Engineer: A histidine sits on a helix at this site, and Hpt domains are known for relaying phosphoryl groups through histidine. The target is an Hpt domain-containing protein from Eubacteriales incertae sedis, and the binder is a nanobody, numbered sequentially.

Target: MEMKTALALGKAGVDTEAALRRLGGNTMLYEKVLIKFLDDQSFSEIGPALEQDDFETALKAAHTLKGVSANLGMNRLADACARIVSQIRAEKTEEAKTAYPELADAYNAVCAVLADEKADE

Starting nanobody: QVQLQESGGGLVQAGGSLRLSCAASGRDSGDSQMGWYRQAPGKERELVATIISRSLAVYADSVRGRFTIARDNAKNTVYLQMNSLNPEDTAVYYCNANVSDDDSTTPSDYWGQGTQVTVSS

A model of the two together, with the target as the first chain:
């Protein structure tokens, strides 16, 4: 992984060293997994589900995204997902909607870095 | 807590196939990253395959096209189908799960006890 990419991910709230250790130090594999993350559909389900008061769908999608992002070291995104999961479980559904923009911002920050990397291959 | 139980290892001739299973008990592992690692004698443990989310899988280059990882969320079980085996695949295969707790953004690592795969020439 190039130094520029690691720094950009760090600014997007990604702890690349912790995630890399979990993958046995295999940098090439971690990079493949990060690019594959762009194909995950969990994020795209959260916003519409919250808008339609489909909190069961929103909960499942946010919980899935929390797990994936945490495993990849995307700590900012994982924290935002955890907040929405906690709020829906506590039946604080309006707070979950208010918290959604931060989740979207964290997601977009990571994906912007990863999209640049995919284009530069 | 999550407990992982591997099965399906054994002795097989080169060119043969085996299917490993890893059943998870305890917490629902559907939101976690699950995968297979292997360790040959005198070598470091290496990632073989991992499922990041429901349908996103990543493989080590050495096994791509020969191994397939799959997950049955209803049974909390992950499978590794190993085709076209060769002696270099001889190792102890470990199931791994990285489970994100609702209370933490840092996933917890869980490991099975391992299952021996031996490929004779």
């Amino acid at each position: 992984m190039e130094m520029k990419t690691a720094l950009a991910l760090g600014k997007a709230g990604v702890d690349t060293e912790a995630a890399l250790r979990r993958l046995g130090g295999n940098t090439m594999l971690y990079e493949k997994v990060l690019i594959k993350f762009l194909d995950d559909q969990s994020f795209s389900e959260i916003g519409p589900a919250l808008e339609q008061d489909d909190f069961e769908t929103a909960l499942k999608a946010a919980h899935t995204l929390k797990g994936v992002s945490a495993n990849l070291g995307m700590n900012r995104l994982a924290d935002a997902c955890a907040r929405i999961v906690s709020q829906i479980r506590a039946e604080k559904t309006e707070e979950a909607k208010t918290a959604y923009p931060e989740l979207a911002d964290a997601y977009n920050a990571v994906c912007a870095v990863l999209a640049d990397e995919k284009a530069d291959e | 807590q999550v407990q992982l139980q591997e099965s399906g290892g054994g002795l097989v001739q080169a060119g043969g196939s085996l299917r490993l299973s890893c059943a998870a008990s305890g917490r629902d592992s559907g939101d976690s990253q699950m995968g297979w690692y292997r360790q040959a004698p005198g070598k470091e443990r290496e990632l073989v395959a991992t499922i990041i989310s429901r349908s996103l899988a990543v493989y080590a280059d050495s096994v791509r096209g020969r191994f397939t990882i799959a997950r049955d969320n209803a049974k909390n079980t992950v499978y590794l189908q190993m085709n076209s085996l060769n002696p270099e695949d001889t190792a102890v295969y470990y199931c791994n799960a990285n489970v994100s707790d609702d209370d933490s953004t840092t996933p917890s690592d869980y490991w099975g006890q391992g299952t021996q795969v031996t490929v004779s020439s």

Analyst: Every structure and binding effect here is computed, not measured. Initially, the binder's CDR1 and CDR3 meet that histidine, target His63, while CDR2 lies against target Val33, Lys36 and Asp40.

Engineer: True or false: S100V, in CDR3, binds less tightly than the starting design.

Analyst: False; it is predicted to bind far more tightly, and becomes the parent. Serine only grazes target Lys66, Gly67 and Ala70, whereas valine packs against Ala70. A compact hydrophobic group probably suits this small nonpolar patch.

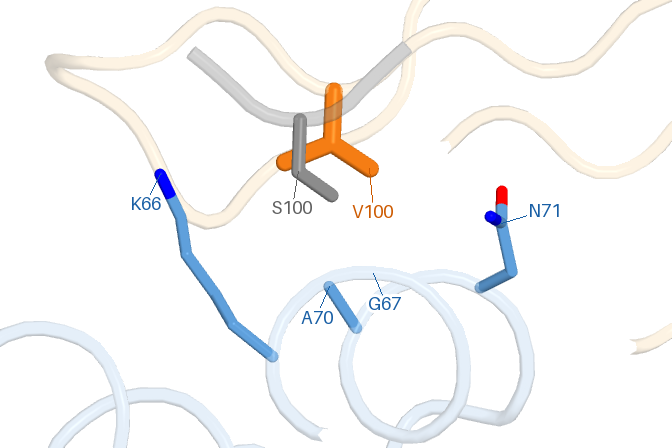
S100V near target Lys66, Gly67, Ala70 and Asn71, with the old side chain gray, the new one orange and target residues blue. In every panel, a dashed line is a polar contact in that particular model; the text follows the consensus of the predictions, so the two can differ.

Engineer: How would V58I, in CDR2, fare against that parent?

Analyst: Likely worse, so valine stays. Isoleucine keeps target Val33 and Lys36 and adds Leu29, but binder Ile52 loses Lys36, and binder Arg64 approaches the like-charged target Lys32. The extra bulk may displace its neighbors.

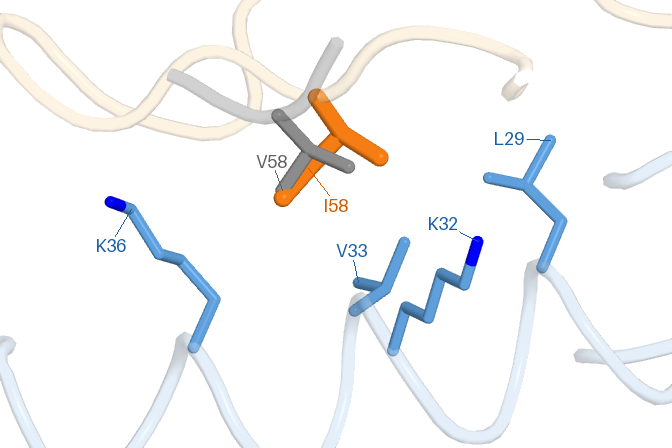
V58I near target Leu29, Lys32, Val33 and Lys36.

Engineer: Does L56K, also in CDR2, raise, lower or preserve binding?

Analyst: It lowers predicted binding sharply and is dropped. Leucine rests against target Asp39 and Asp40, while lysine yields no reliable model of the complex. Despite those acids, nearby target Lys36 may make a positive charge unwelcome.

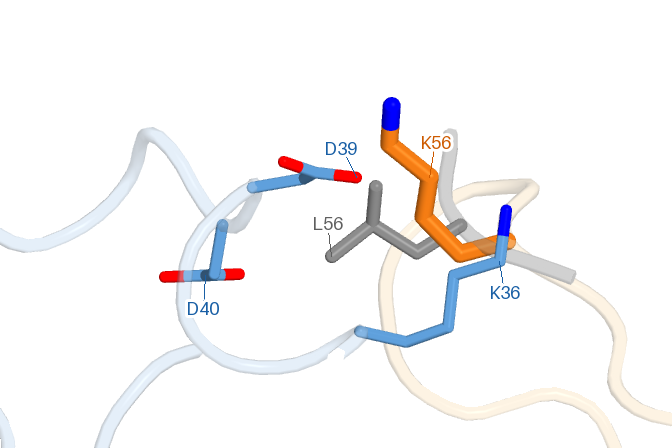
L56K near target Lys36, Asp39 and Asp40.

Engineer: True or false: I52K+S53T, in the same loop, weakens binding.

Analyst: True, greatly, in the prediction, so neither is kept. Ile52 packs against target Val33 and Lys36, and Ser53 brushes Asp40 and Val68; the variant has no dependable pose. Lysine beside Lys36 could be the trouble, but the changes aren't separated.

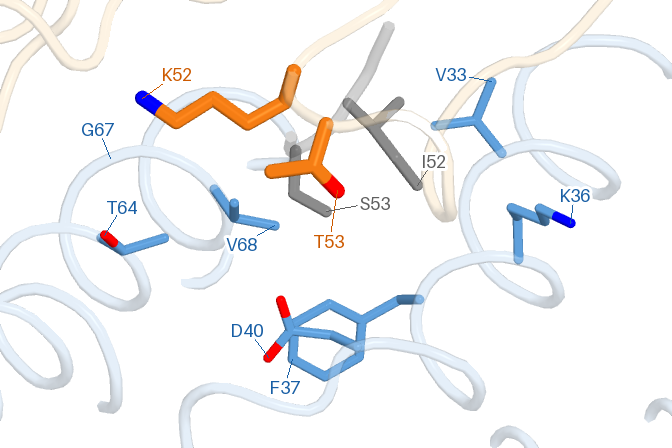
I52K+S53T near target Val33, Lys36, Asp40 and Val68.

Engineer: Were the binder to carry Q33L+S53R, how would it do?

Analyst: Likely better, and it becomes the parent. In CDR1, Leu33 keeps glutamine's contact with target Asn71 and adds Leu23. Arg53 reaches much further than serine, forming a salt bridge with target Asp40, hydrogen bonding to Ser42 and packing against Thr64 and Val68. Binder Tyr37 gains hydrogen bonds to the backbone of target Arg22 and Gly24, though Ile52 leaves Val33 and Lys36. Either change could be responsible.

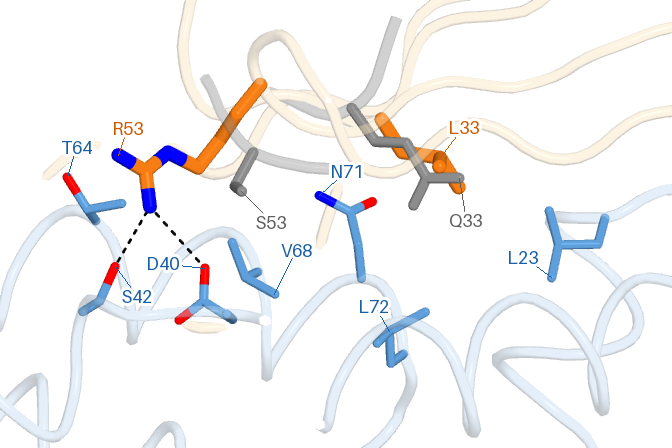
Q33L+S53R near target Leu23, Asp40, Ser42, Thr64, Val68 and Asn71.

Engineer: What does R53Y+L56Q do to binding?

Analyst: It lowers it steeply in the model, so the parent stands. Tyrosine packs against target Phe37 and Val68 but gives up the Asp40 and Ser42 bonds. Glutamine only skims Lys36, where leucine packs, and binder Leu33 loses target Leu23. Lost charge pairing and looser packing may both matter.

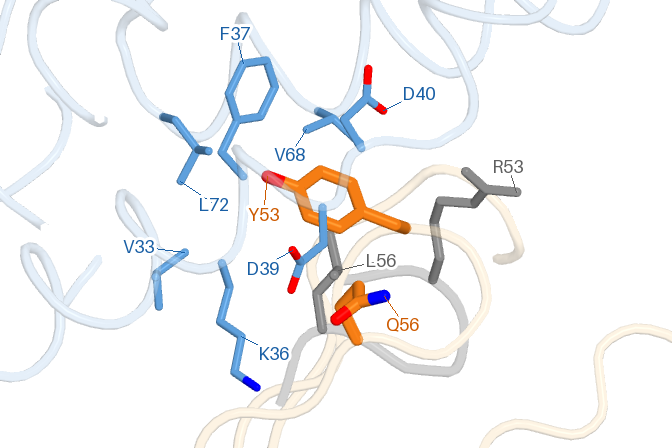
R53Y+L56Q near target Lys36, Phe37, Asp40 and Val68.

Engineer: True or false: V100H+D101G, in CDR3, binds less tightly.

Analyst: True; predicted binding is far weaker, and both are discarded. Val100 sits on target Gly67 and Ala70, and Asp101 makes a backbone hydrogen bond with Lys66. No credible pose emerges afterwards. Histidine may be too bulky, or glycine may loosen the loop.

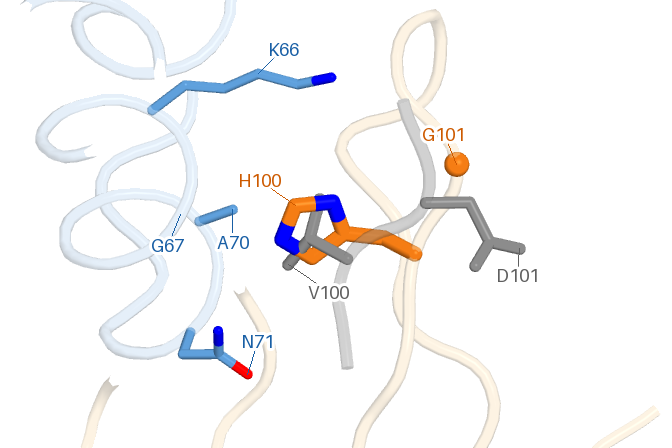
V100H+D101G near target Lys66, Gly67 and Ala70.

Engineer: How would D31N+V58A compare?

Analyst: Likely better, and both are carried forward. In CDR1, Asn31 retains aspartate's hydrogen bond to target His63 but stops packing against Thr64. Ala58 keeps target Lys32 while giving up Val33 and Lys36. Lost contacts don't explain a gain, though isoleucine's result hints that position 58 is cramped.

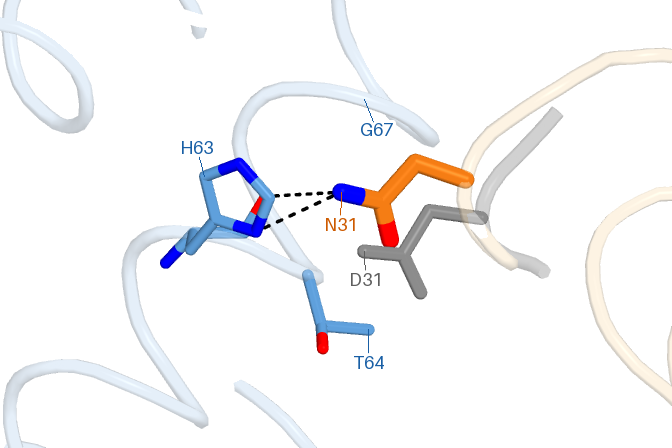
D31N near target His63, Thr64 and Gly67.

Engineer: Does L33N+T105L raise, lower or preserve binding?

Analyst: It lowers computed binding greatly and is set aside. Leu33 contacts target Leu23 and Asn71, while Thr105, in CDR3, packs against Lys66 and Ala78 and hydrogen bonds to Asp79. The variant can't be placed with confidence. Either removing a hydrophobic contact or removing a hydroxyl could be costly.

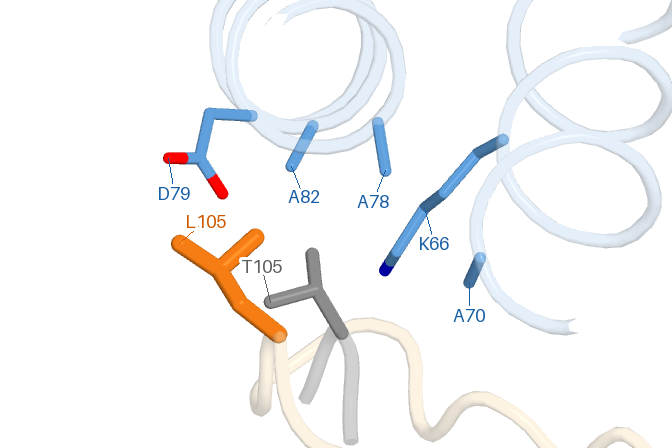
T105L near target Lys66, Ala78 and Asp79.

Engineer: True or false: I52S weakens binding.

Analyst: True, by a large predicted margin, so isoleucine stays. In this parent it packs against target Val68 and Leu72, whereas serine gives no trustworthy pose. A small polar group probably leaves that hydrophobic patch unfilled.

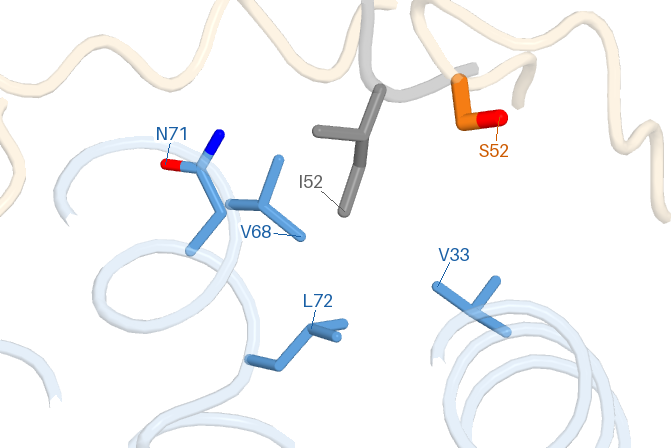
I52S near target Val33, Val68, Asn71 and Leu72.

Engineer: And how would I52V fare?

Analyst: Likely worse too, though less drastically, and it isn't kept. Valine holds target Val68 but loses Leu72. Together, these variants suggest the position needs both hydrophobicity and isoleucine's reach.

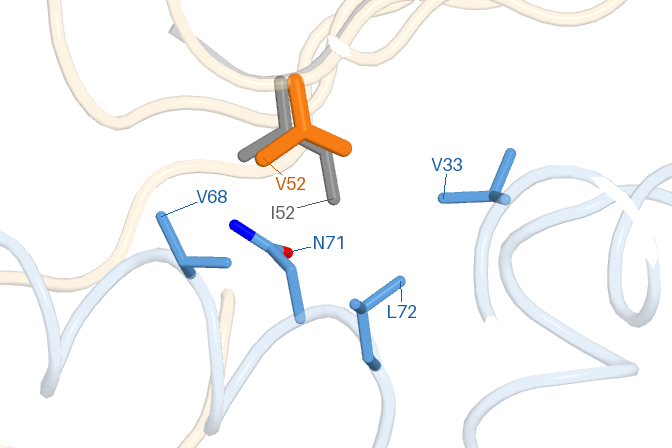
I52V near target Val68 and Leu72.

Engineer: Which way does P107V, in CDR3, move binding?

Analyst: It raises predicted binding, giving a new parent. Proline packs against target Arg22 and Asn71; valine keeps Arg22 and trades Asn71 for Ala70. Binder Asp102 gains a backbone hydrogen bond with target Arg89, and Asp103 a salt bridge to it. Removing proline's constraint may let the loop settle there.

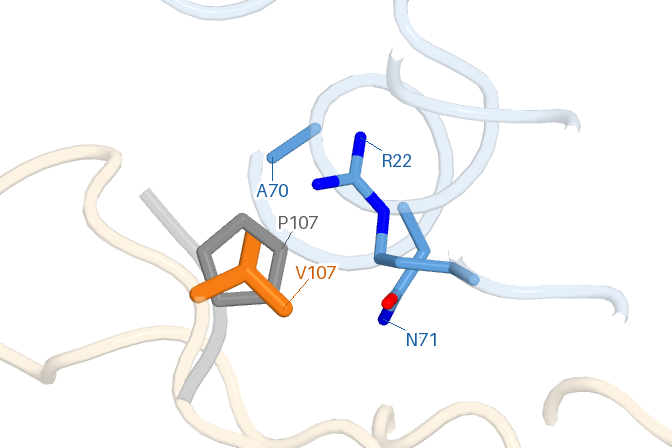
P107V near target Arg22, Ala70 and Asn71.

Engineer: True or false: N31D+L56I binds less tightly.

Analyst: False; predicted binding is roughly equal, and the parent stays. Asp31 adds target Gly67 to asparagine's Thr64 contact, while Ile56 only brushes Val33, Lys36 and Asp40, where leucine packs against Lys36. The shifts may be minor or may cancel.

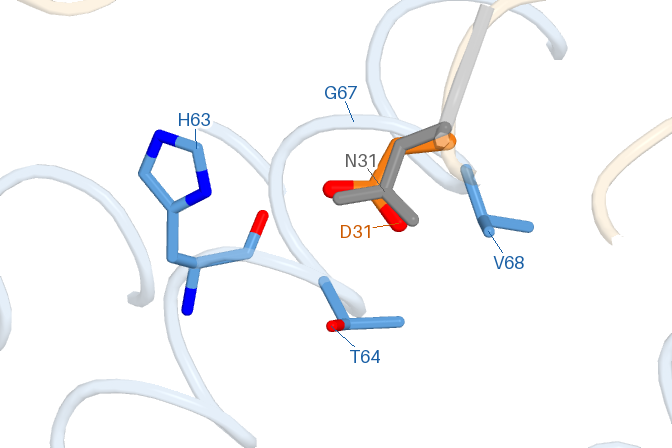
N31D near target His63, Thr64 and Gly67.

Engineer: What would L33S do?

Analyst: It would likely fare worse, so leucine remains. Serine hydrogen bonds to target Asn71 but gives up packing there and against Leu23. Binder Arg53 also loses its salt bridge to target Asp40. Although binder Asn31 gains bonds to target His63, polar contacts apparently don't replace leucine's packing.

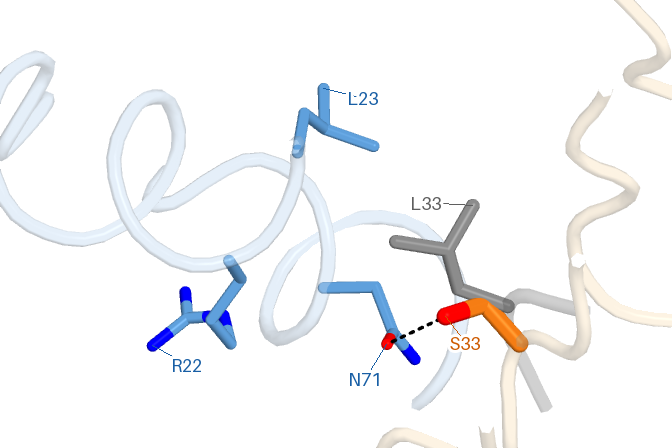
L33S near target Arg22, Leu23 and Asn71.

Engineer: Does L56I alone raise, lower or preserve binding?

Analyst: It preserves it in the model, leaving the parent unchanged. Packing moves from target Lys36 to Val33, and binder Ala57 gains a backbone hydrogen bond with Lys36. Either hydrophobic isomer seems acceptable, which also implies N31D matters little.

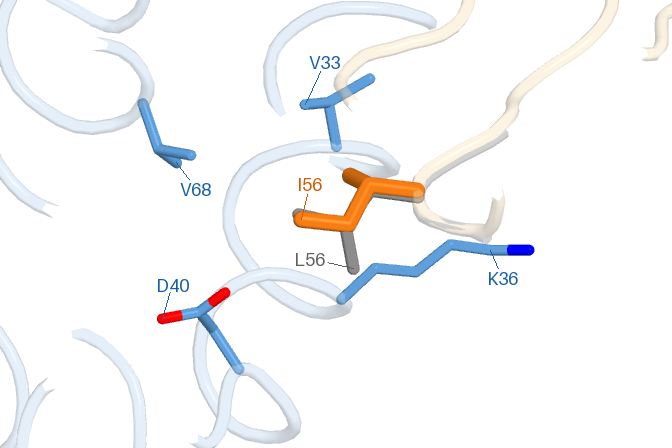
L56I near target Val33, Lys36 and Asp40.

Engineer: True or false: D28I+N31D+L56I weakens binding.

Analyst: False; it is predicted to bind more tightly, and becomes the parent. Asp31 packs against target Thr64 and Gly67 and makes a backbone hydrogen bond with Asn71. Ile56 covers Val33 and Lys36. Meanwhile, binder Ile52 trades target Leu72 for Asn71, and Thr105 loses its bond to Asp79. Since N31D+L56I is neutral on the same parent, D28I makes the difference. Yet neither residue at this CDR1 position steadily touches the target, so contacts don't explain it.

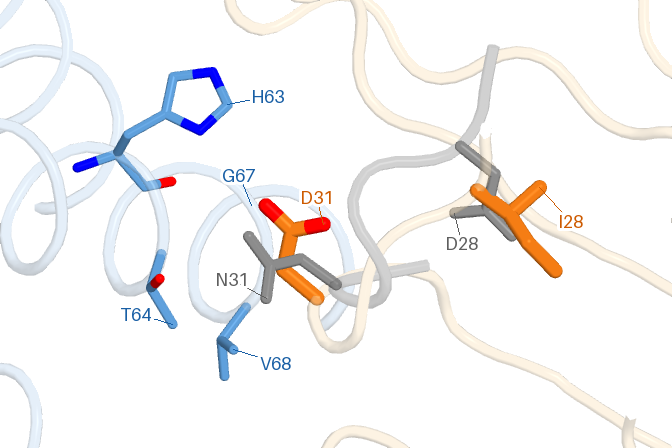
D28I+N31D, with target His63, Thr64, Gly67 and Val68.

Engineer: How would S104T, in CDR3, fare?

Analyst: Likely on par, so serine stays. Both residues make a backbone hydrogen bond with target Lys66, which an extra methyl presumably doesn't disturb. A new contact between binder Asp61 and target Met28 brings no evident benefit.

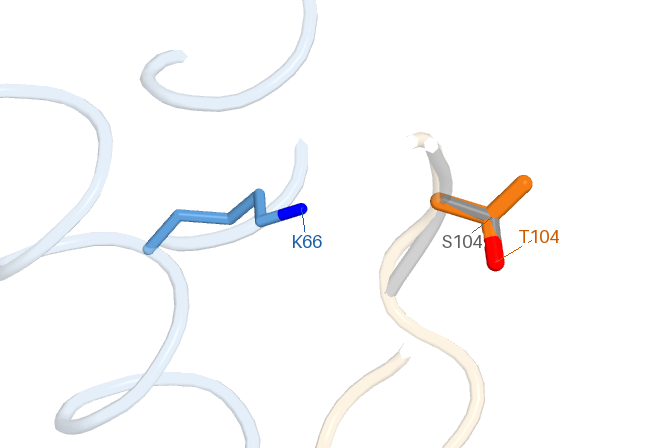
S104T near target Lys66.

Engineer: Which design comes out best overall?

Analyst: The one carrying D28I+Q33L+S53R+L56I+V58A+S100V+P107V, with Asp31 restored. It has a confidently modelled interface and is predicted to bind far better than the start.

Its sequence: QVQLQESGGGLVQAGGSLRLSCAASGRISGDSLMGWYRQAPGKERELVATIIRRSIAAYADSVRGRFTIARDNAKNTVYLQMNSLNPEDTAVYYCNANVVDDDSTTVSDYWGQGTQVTVSS

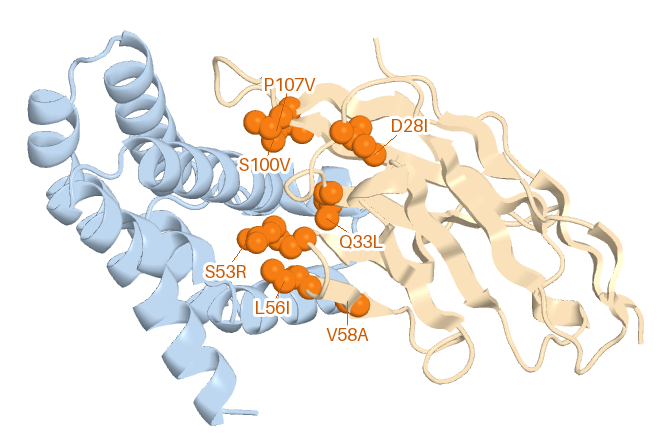
The final complex, with the target pale blue, the binder pale orange and side chains that differ from the start as orange spheres.

Engineer: What does this target want from a binder?

Analyst: The predictions favor well-sized hydrophobic side chains: Val100 over target Gly67 and Ala70, Val107 against Arg22 and Ala70, Leu33 against Leu23, and Ile52 against Val68. Position 56 takes leucine or isoleucine, and 58 seems best kept small. Isoleucine at 28 helps for unclear reasons.

Around that core, the favored design pairs Arg53 with target Asp40, and Asp102 and Asp103 with target Arg89, while the CDR3 backbone holds target Lys66. The predictions argue against serine at 33, a smaller residue at 52, lysine at 56 and added bulk at 58, and suggest that extra contacts alone are a poor guide.